# Nanobody design against the flagellar repressor FlbT

The target was FlbT, a repressor of flagellar biosynthesis from Alphaproteobacteria.

Target sequence: MKIALKSGERLFINGAVIRAERKTSIELMNDAVFLLESHVLQPEEATTPLKQLYFILQTMIMDPAAAPAAKDMFHVVLASVSGAFSSSEVLDKLEEVGQLARKDRWFEAMKTVRALYPLEARLMAADHRARQEEEKASGFSARQPAHSEPHLELV

Starting nanobody (VHH): QVQLVESGGGLVQAGGSLRLSCVVSGSIFGTIYMGWYRQAPGKQRELVAAIFSNGNPLYVDSVKGRFTISKDNAKKTVYLQMNSLKPEDTADYFCNLVRLLGSGSDVWGQGTQVTVSS

Folding the sequences together gives this model.
């Protein structure tokens, strides 16, 4: 497999971090799991449940030595994220993420999570509109305590 | 470079409370989450609670409603408030920090012992 790297682009493979000093191409002569810098989510971007799940998954690839502890974190995060949605499409895909994780197929799990981002955004936007309409219907009534967990449904 | 020091463990009766602290020495830049794990004698280390860089907490079911994780970025400290303690909470408690880095992304403290007597 050939990997094209832009000048200054980083590659994460087996706990190593490789930076291309200039535009180049490298060839992996055998199978290996890796991340390009463009696949890496930054901490300040983890603003949604699915992005937090993605962070845990990327740790498995970026630092295999940290994977045992991160597996525990992954399963707790996956359960928490699954509880935040009622959409059957999301829940079916999160079940697939869990199956991939049990087989140590972290990159495929990451792709599955990333593919859900547009649906998450639609569900969160629909939930936001519903709460705004409820507030308009309530008028000036004091809004009582925040909900303990968001509950999202595909509309 | 980055080191974690736990404190606040001790002996407490069932139903009591303890507050654990984890102080970070060094930079917290690039931290994804900080967490508390525990290990009872003869058992594997298990997650207890975590806090993401955006402040979102996470708890295992066995401690929900009893434990609260929080952080103070100015003091580079993560806290675990443990209420309604049970004998099964007896363990060594370890602070963990995970950073956006290649190898060496996770850092562990030395642990603090919590003993809950009946």
């Amino acid at each position: 497999m050939k990997i094209a790297l832009k000048s200054g682009e980083r590659l994460f493979i087996n706990g190593a971090v490789i930076r291309a000093e200039r535009k180049t191409s490298i060839e992996l002569m055998n199978d290996a799991v890796f991340l390009l810098e463009s696949h890496v989510l930054q901490p300040e971007e983890a603003t949604t449940p699915l992005k937090q799940l993605y962070f845990i998954l990327q740790t498995m690839i970026m630092d295999p030595a940290a994977a045992p502890a991160a597996k525990d974190m992954f399963h707790v995060v996956l359960a928490s994220v699954s509880g935040a949605f009622s959409s059957s499409e999301v829940l079916d895909k999160l079940e697939e993420v869990g199956q991939l994780a049990r087989k140590d197929r972290w990159f495929e799990a990451m792709k599955t999570v990333r593919a859900l981002y547009p649906l998450e955004a639609r569900l969160m936007a629909a939930d936001h509109r519903a709460r705004q309409e409820e507030e308009k219907a309530s008028g000036f009534s004091a809004r009582q305590p925040a909900h303990s967990e968001p509950h999202l449904e595909l509309v | 470079q980055v080191q974690l020091v736990e404190s606040g463990g001790g002996l407490v009766q069932a139903g009591g409370s303890l507050r654990l602290s984890c102080v970070v020495s060094g930079s917290i830049f690039g931290t994804i989450y900080m967490g508390w794990y525990r290990q009872a004698p003869g058992k594997q280390r298990e997650l207890v609670a975590a806090i993401f860089s955006n402040g979102n907490p996470l708890y295992v079911d066995s401690v929900k409603g009893r434990f609260t994780i929080s952080k103070d970025n100015a003091k580079k400290t993560v806290y675990l408030q443990m209420n309604s303690l049970k004998p099964e909470d007896t363990a060594d408690y370890f602070c963990n920090l995970v950073r956006l880095l290649g190898s060496g992304s996770d850092v562990w403290g030395q642990g603090t012992q919590v003993t809950v007597s009946s």

The site was mostly helical: a hydrophobic patch of FlbT F55, I56, M62, M73, V76 and V77, with polar Q52, D63 and D72 nearby. Below, target residues are labelled "FlbT" or "target", and all others belong to the nanobody, which is numbered sequentially. None of these binders was made or assayed; all structures and binding effects are predictions.

## 1. G30L/Y33L/N56S/V98S

Predicted binding was sharply reduced by G30L/Y33L/N56S/V98S. In CDR1, Y33 had rested against FlbT I56 and M73, while the other replaced residues only grazed the target. Losing the ring may have mattered, but the candidate could not be placed reliably enough to tell.

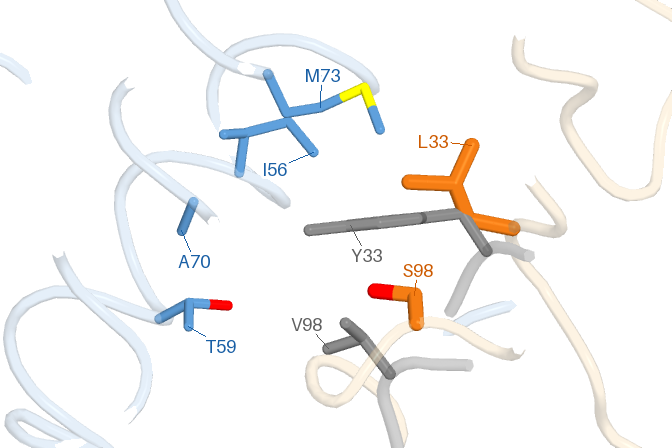
Y33L and V98S near FlbT I56, T59 and M73, with old side chains gray, new ones orange and target residues blue. These views use one predicted model apiece and draw its polar contacts as dashes; the description keeps to bonds found in a majority of the models.

## 2. Y33W/L58F

With Y33W/L58F the modelled interaction got stronger, and this candidate became the baseline. W33 kept tyrosine's contacts with FlbT I56 and M73 and added A70, suggesting that the larger indole covered the patch better. In CDR2, F58 lay against target V77 and S80, where leucine had met V76 and V77.

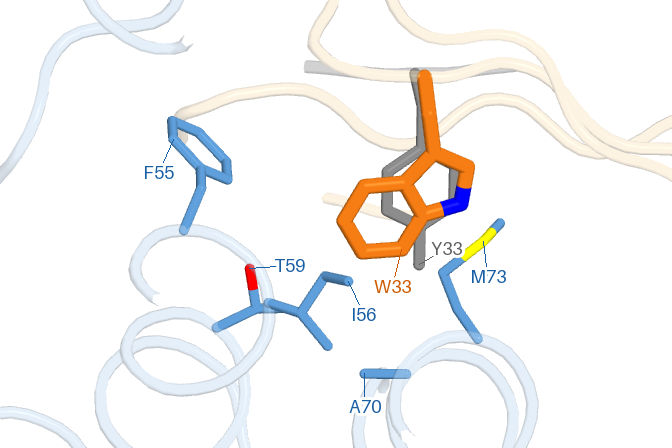
Y33W beside FlbT I56, A70 and M73.

## 3. I32V/F58L

I32V/F58L left predicted binding essentially unchanged, so the baseline stayed. V32 in CDR1 retained FlbT F55 and added P43, and L58 returned to target V76 and V77. That leucine was tolerated hints that W33 supplied the preceding gain, although I32V clouds the comparison.

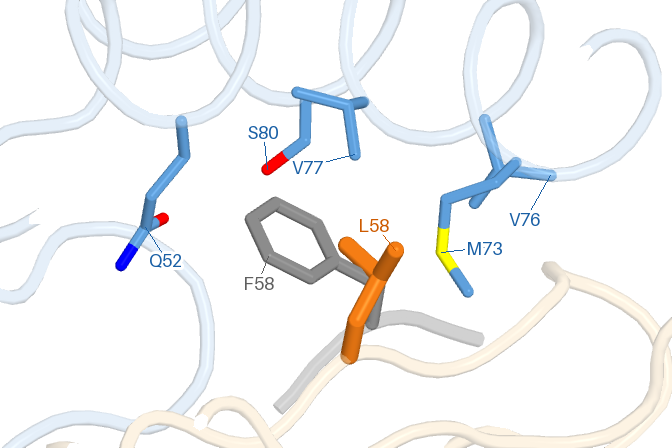
F58L beside FlbT V76, V77 and S80.

## 4. F52Y/L100I

F52Y/L100I was far inferior by the score. F52 in CDR2 had contacted FlbT Q52 and I56, and L100 in CDR3 had met target V40, Q42, P43 and M62. No dependable binding mode emerged, so a buried hydroxyl or an ill-fitting beta branch remained only possible causes.

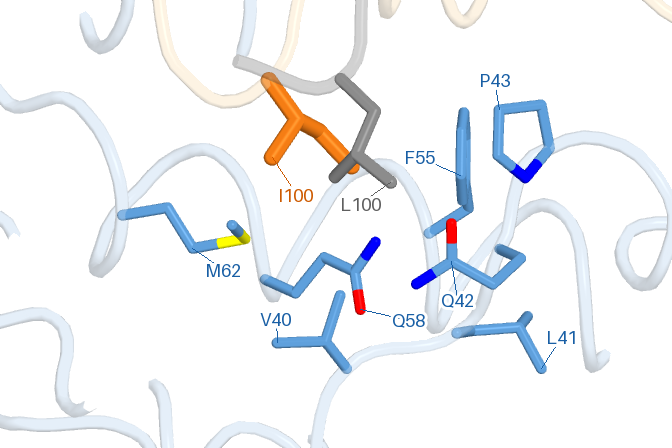
L100I near FlbT V40, Q42, P43 and M62.

## 5. T31V/W33F/F52L/F58A

The modelled interaction weakened with T31V/W33F/F52L/F58A. F33 no longer reached FlbT I56, A58 traded target S80 for V76, and V31 made no lasting contact. L52 added FlbT M73, but N54 lost its hydrogen bond to target Q52. Shrinking several aromatics together probably left the patch less well covered.

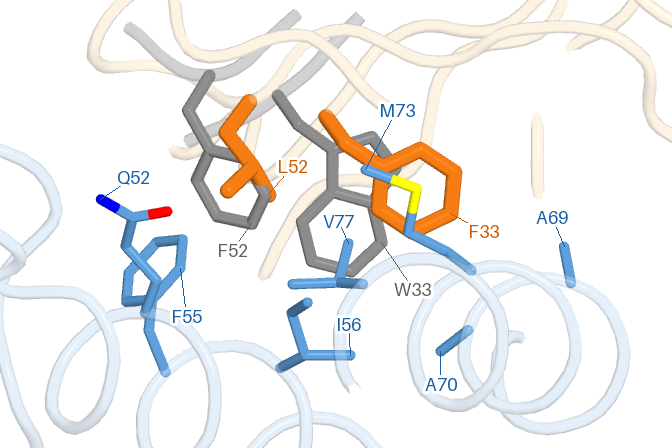
W33F and F52L near FlbT Q52, I56, A70 and M73.

## 6. T31I/I32L/L100F/G102R

T31I/I32L/L100F/G102R improved predicted binding, and all four changes were carried forward. L32 added FlbT P43 to its contact with target F55. F100 kept leucine's partners and also reached FlbT F55, so closer packing around that ring may explain the gain. I31 and R102 hardly engaged the target. Framework Y37 moved its hydrogen bond from the FlbT A69 backbone to D72.

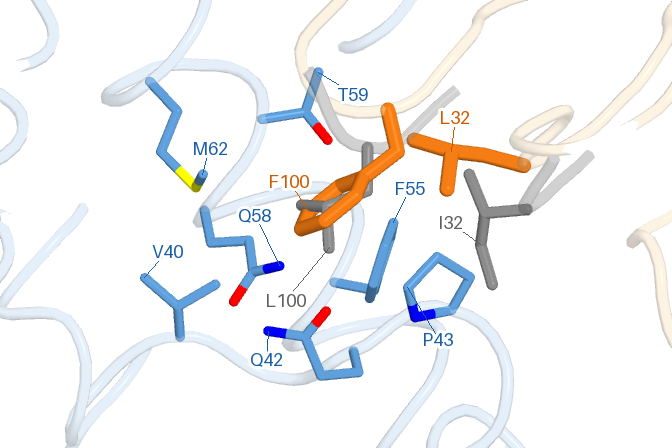
L100F and I32L around FlbT P43, F55 and M62.

## 7. A50V/F58V

A50V/F58V made the modelled interaction much weaker. V50 in CDR2 touched FlbT M73 as alanine had, while V58 gave up target Q52 and S80 and sat on V76 and V77. Crowding at position 50 and reduced reach at 58 were both plausible causes.

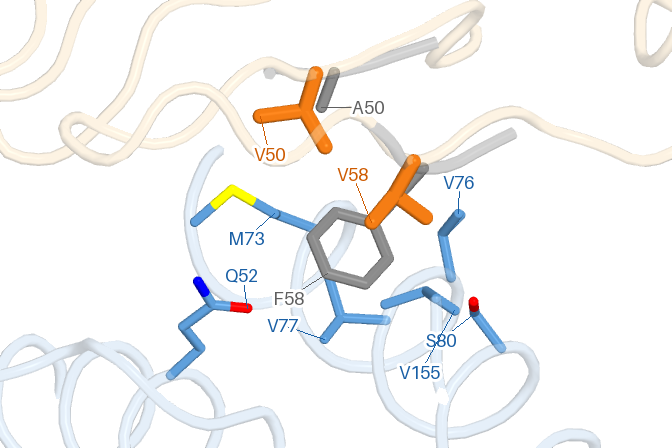
F58V and A50V near FlbT M73, V76, V77 and S80.

## 8. W33I/F52Q

Predicted binding fell steeply with W33I/F52Q. In the baseline, W33 spanned FlbT I56, T59, A70 and M73, and F52 met target Q52, I56 and M73. The candidate had no convincing placement, perhaps because a smaller side chain and a polar amide could not replace those nonpolar rings.

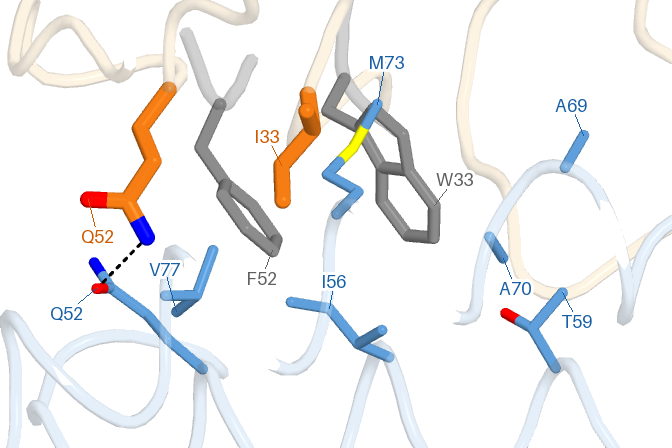
W33I and F52Q near FlbT Q52, I56 and M73.

## 9. W33F/F52T/P57R/R99P

By the score, W33F/F52T/P57R/R99P was greatly inferior. The nanobody shifted, with F33 leaving FlbT T59 and A70 for Q52 and V77. The short T52 only brushed target Q52, R57 found no steady partner, and P99 made marginal contact. Lost bulk at 33 and 52 may have unseated the interface, though proline could also have distorted CDR3.

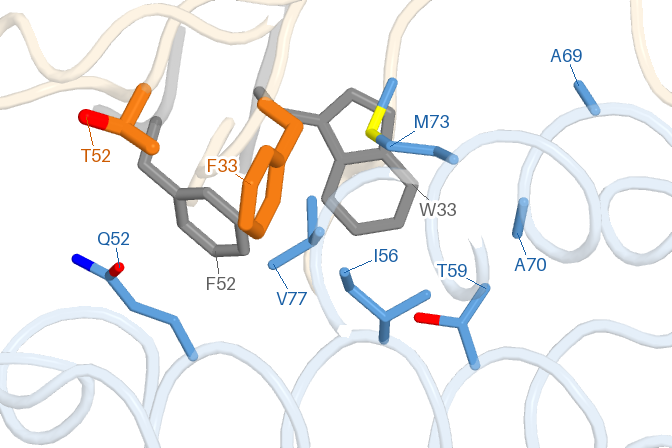
W33F and F52T near FlbT Q52, I56, M73 and V77.

## 10. W33Y/N54L

W33Y/N54L greatly reduced predicted binding. In an altered pose, Y33 retained only FlbT M73 from tryptophan's partners. L54 in CDR2 touched target T47 but could not form asparagine's side-chain hydrogen bond to FlbT Q52. Either loss could have been responsible.

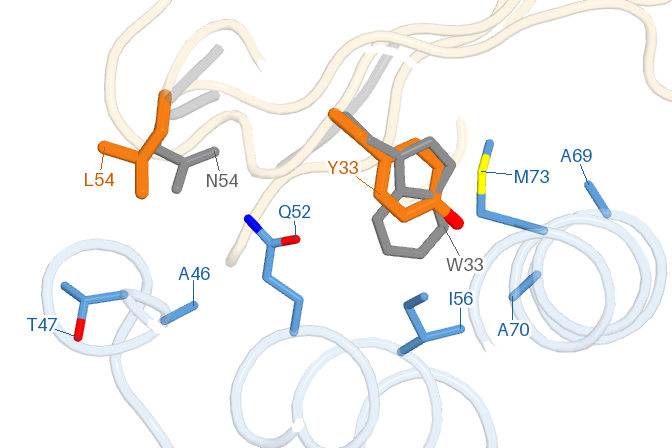
W33Y and N54L near FlbT T47, Q52 and M73.

## 11. F52S/Y59M/V98R/L101F

A far weaker modelled interaction followed F52S/Y59M/V98R/L101F. F52 had covered FlbT Q52, I56 and M73, L101 had met target F12 and M62, and Y59 and V98 had been peripheral. Removing a ring or introducing a bulky charge might have hurt, but there was no trustworthy complex to inspect.

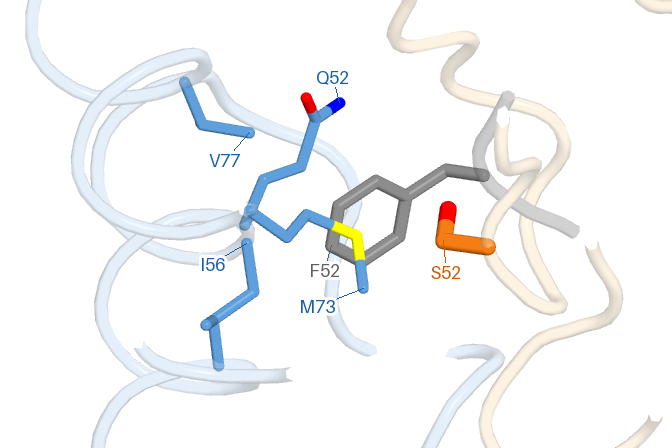
F52S beside FlbT Q52, I56 and M73.

## 12. W33Y/F58A

W33Y/F58A proved inferior by the score. Y33 held FlbT I56 and M73 but lost T59 and A70, and A58 merely skimmed the helix that phenylalanine had leaned on. Both changes removed nonpolar surface, which likely loosened the fit.

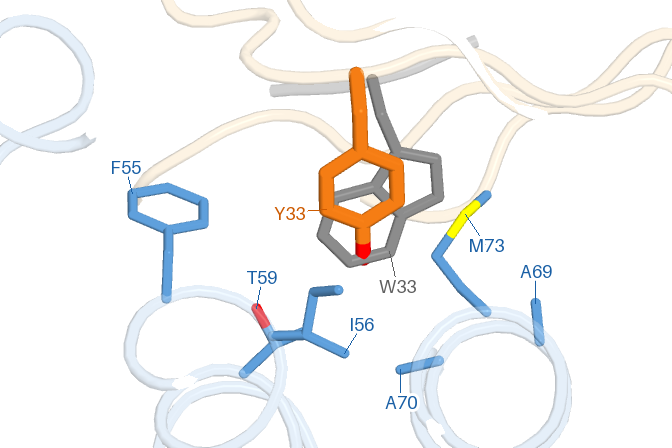
W33Y beside FlbT I56, T59, A70 and M73.

## 13. M34V/F52M/P57T/D106N

Predicted binding improved with M34V/F52M/P57T/D106N, which became the baseline. The nanobody repositioned, and flexible M52 lay on FlbT F55 instead of Q52, I56 and M73. N54 and N56 gained hydrogen bonds to the target backbone at P43 and A46, respectively.

In CDR3, D106 had rested on FlbT A66, whereas N106 bonded to the backbone of target A65, plausibly because an amide can donate a hydrogen bond. V34 and T57 made no steady contact, and no single change could be credited.

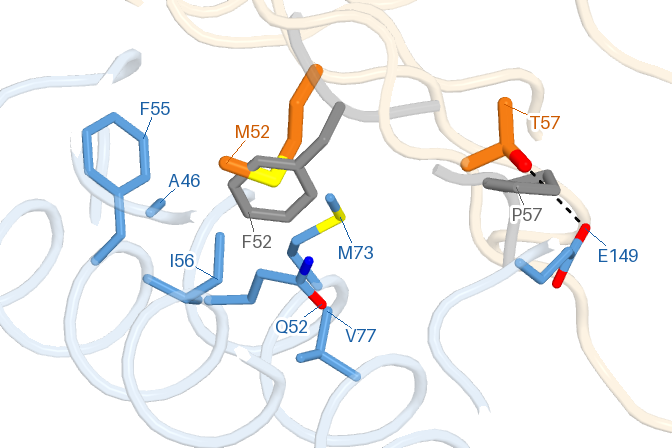
F52M and P57T with FlbT Q52, F55, I56 and M73.

## 14. W33Y/T57P/F58A/N106S

The modelled interaction got much weaker with W33Y/T57P/F58A/N106S. As the pose moved, Y33 lost FlbT F55 and T59, and A58 met only target V76 in place of Q52, M73, V77 and S80. S106 lacked the bond to FlbT A65, and P57 scarcely touched the target. Thinner packing and lost backbone bonds probably both contributed.

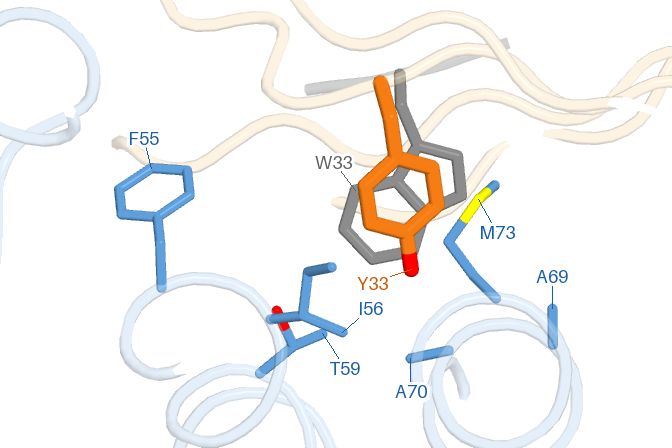
W33Y beside FlbT F55, I56, T59 and M73.

## 15. I31L/F58N/F100Y/N106S

I31L/F58N/F100Y/N106S scored far below the baseline. L31 still had no steady partner, and Y100 met FlbT M62 as phenylalanine had. In the shifted complex, polar N58 kept only target V77, and the backbone bonds made by positions 54, 56 and 106 were lost. Retaining W33 was evidently not enough.

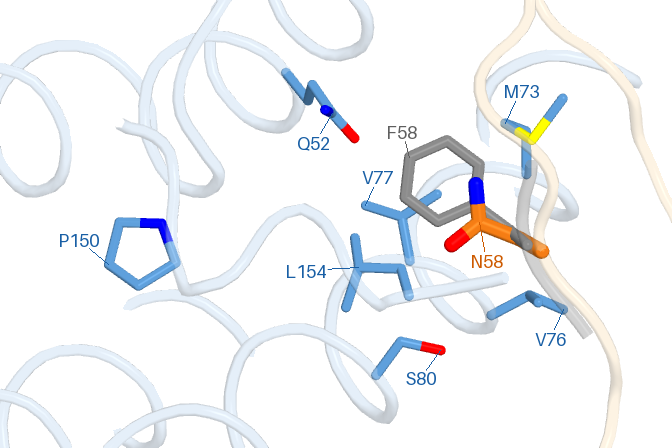
F58N beside FlbT Q52, M73, V77 and S80.

## 16. L32F/N56G/T57Q/F58Y

L32F/N56G/T57Q/F58Y reduced predicted binding. F32 added FlbT P43 and M62, Y58 hydrogen-bonded to target Q52 but left M73, and Q57 stayed unengaged. However, the nanobody moved, and the bonds from positions 54 and 56 to the FlbT P43 and A46 backbone disappeared, which may have outweighed the new contacts.

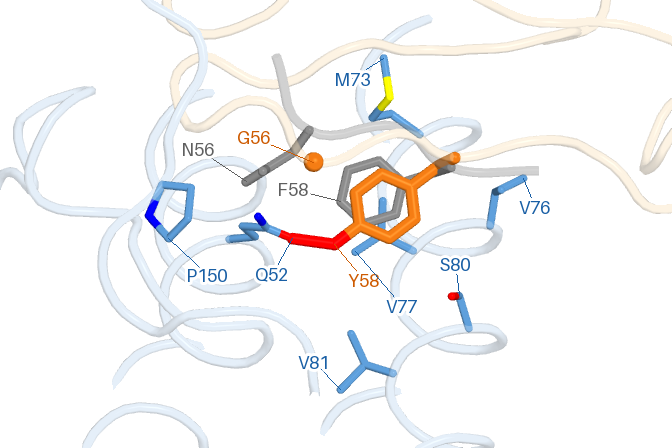
F58Y and N56G near FlbT Q52, V77 and S80.

## The best design and what FlbT wants

Candidate 13 was the best overall, with predicted binding far above the start and a confidently modelled interface. It carried T31I/I32L/Y33W/M34V/F52M/P57T/L58F/L100F/G102R/D106N.

Final sequence: QVQLVESGGGLVQAGGSLRLSCVVSGSIFGILWVGWYRQAPGKQRELVAAIMSNGNTFYVDSVKGRFTISKDNAKKTVYLQMNSLKPEDTADYFCNLVRFLRSGSNVWGQGTQVTVSS

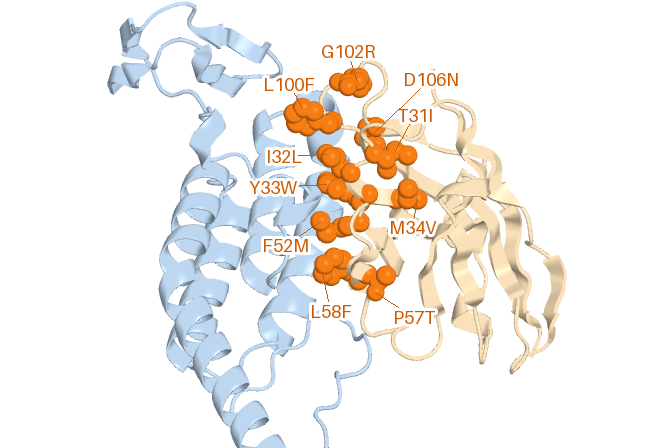
The final complex, with FlbT pale blue, the nanobody pale orange and side chains that differ from the start as orange spheres.

The predictions favored a broad hydrophobic centre, with tryptophan at 33 spanning FlbT F55, I56, T59, A70 and M73. Position 58 suited a large nonpolar residue against target V77: phenylalanine, or leucine in an earlier background. L32 and M52 covered FlbT F55, F100 and L101 covered target M62, and L47 and A50 met target M73.

Around that centre, the favored design placed polar side chains. N54, N56 and N106 bonded to the target backbone, Y37 to FlbT D72, and S105 to FlbT D63.

Changes always came in groups, so preferences at single positions are inferences. With that limit, the predictions argued against replacing W33 with anything smaller, putting polar residues at 52 or small or polar ones at 58, and giving up the asparagines that bond to the target backbone.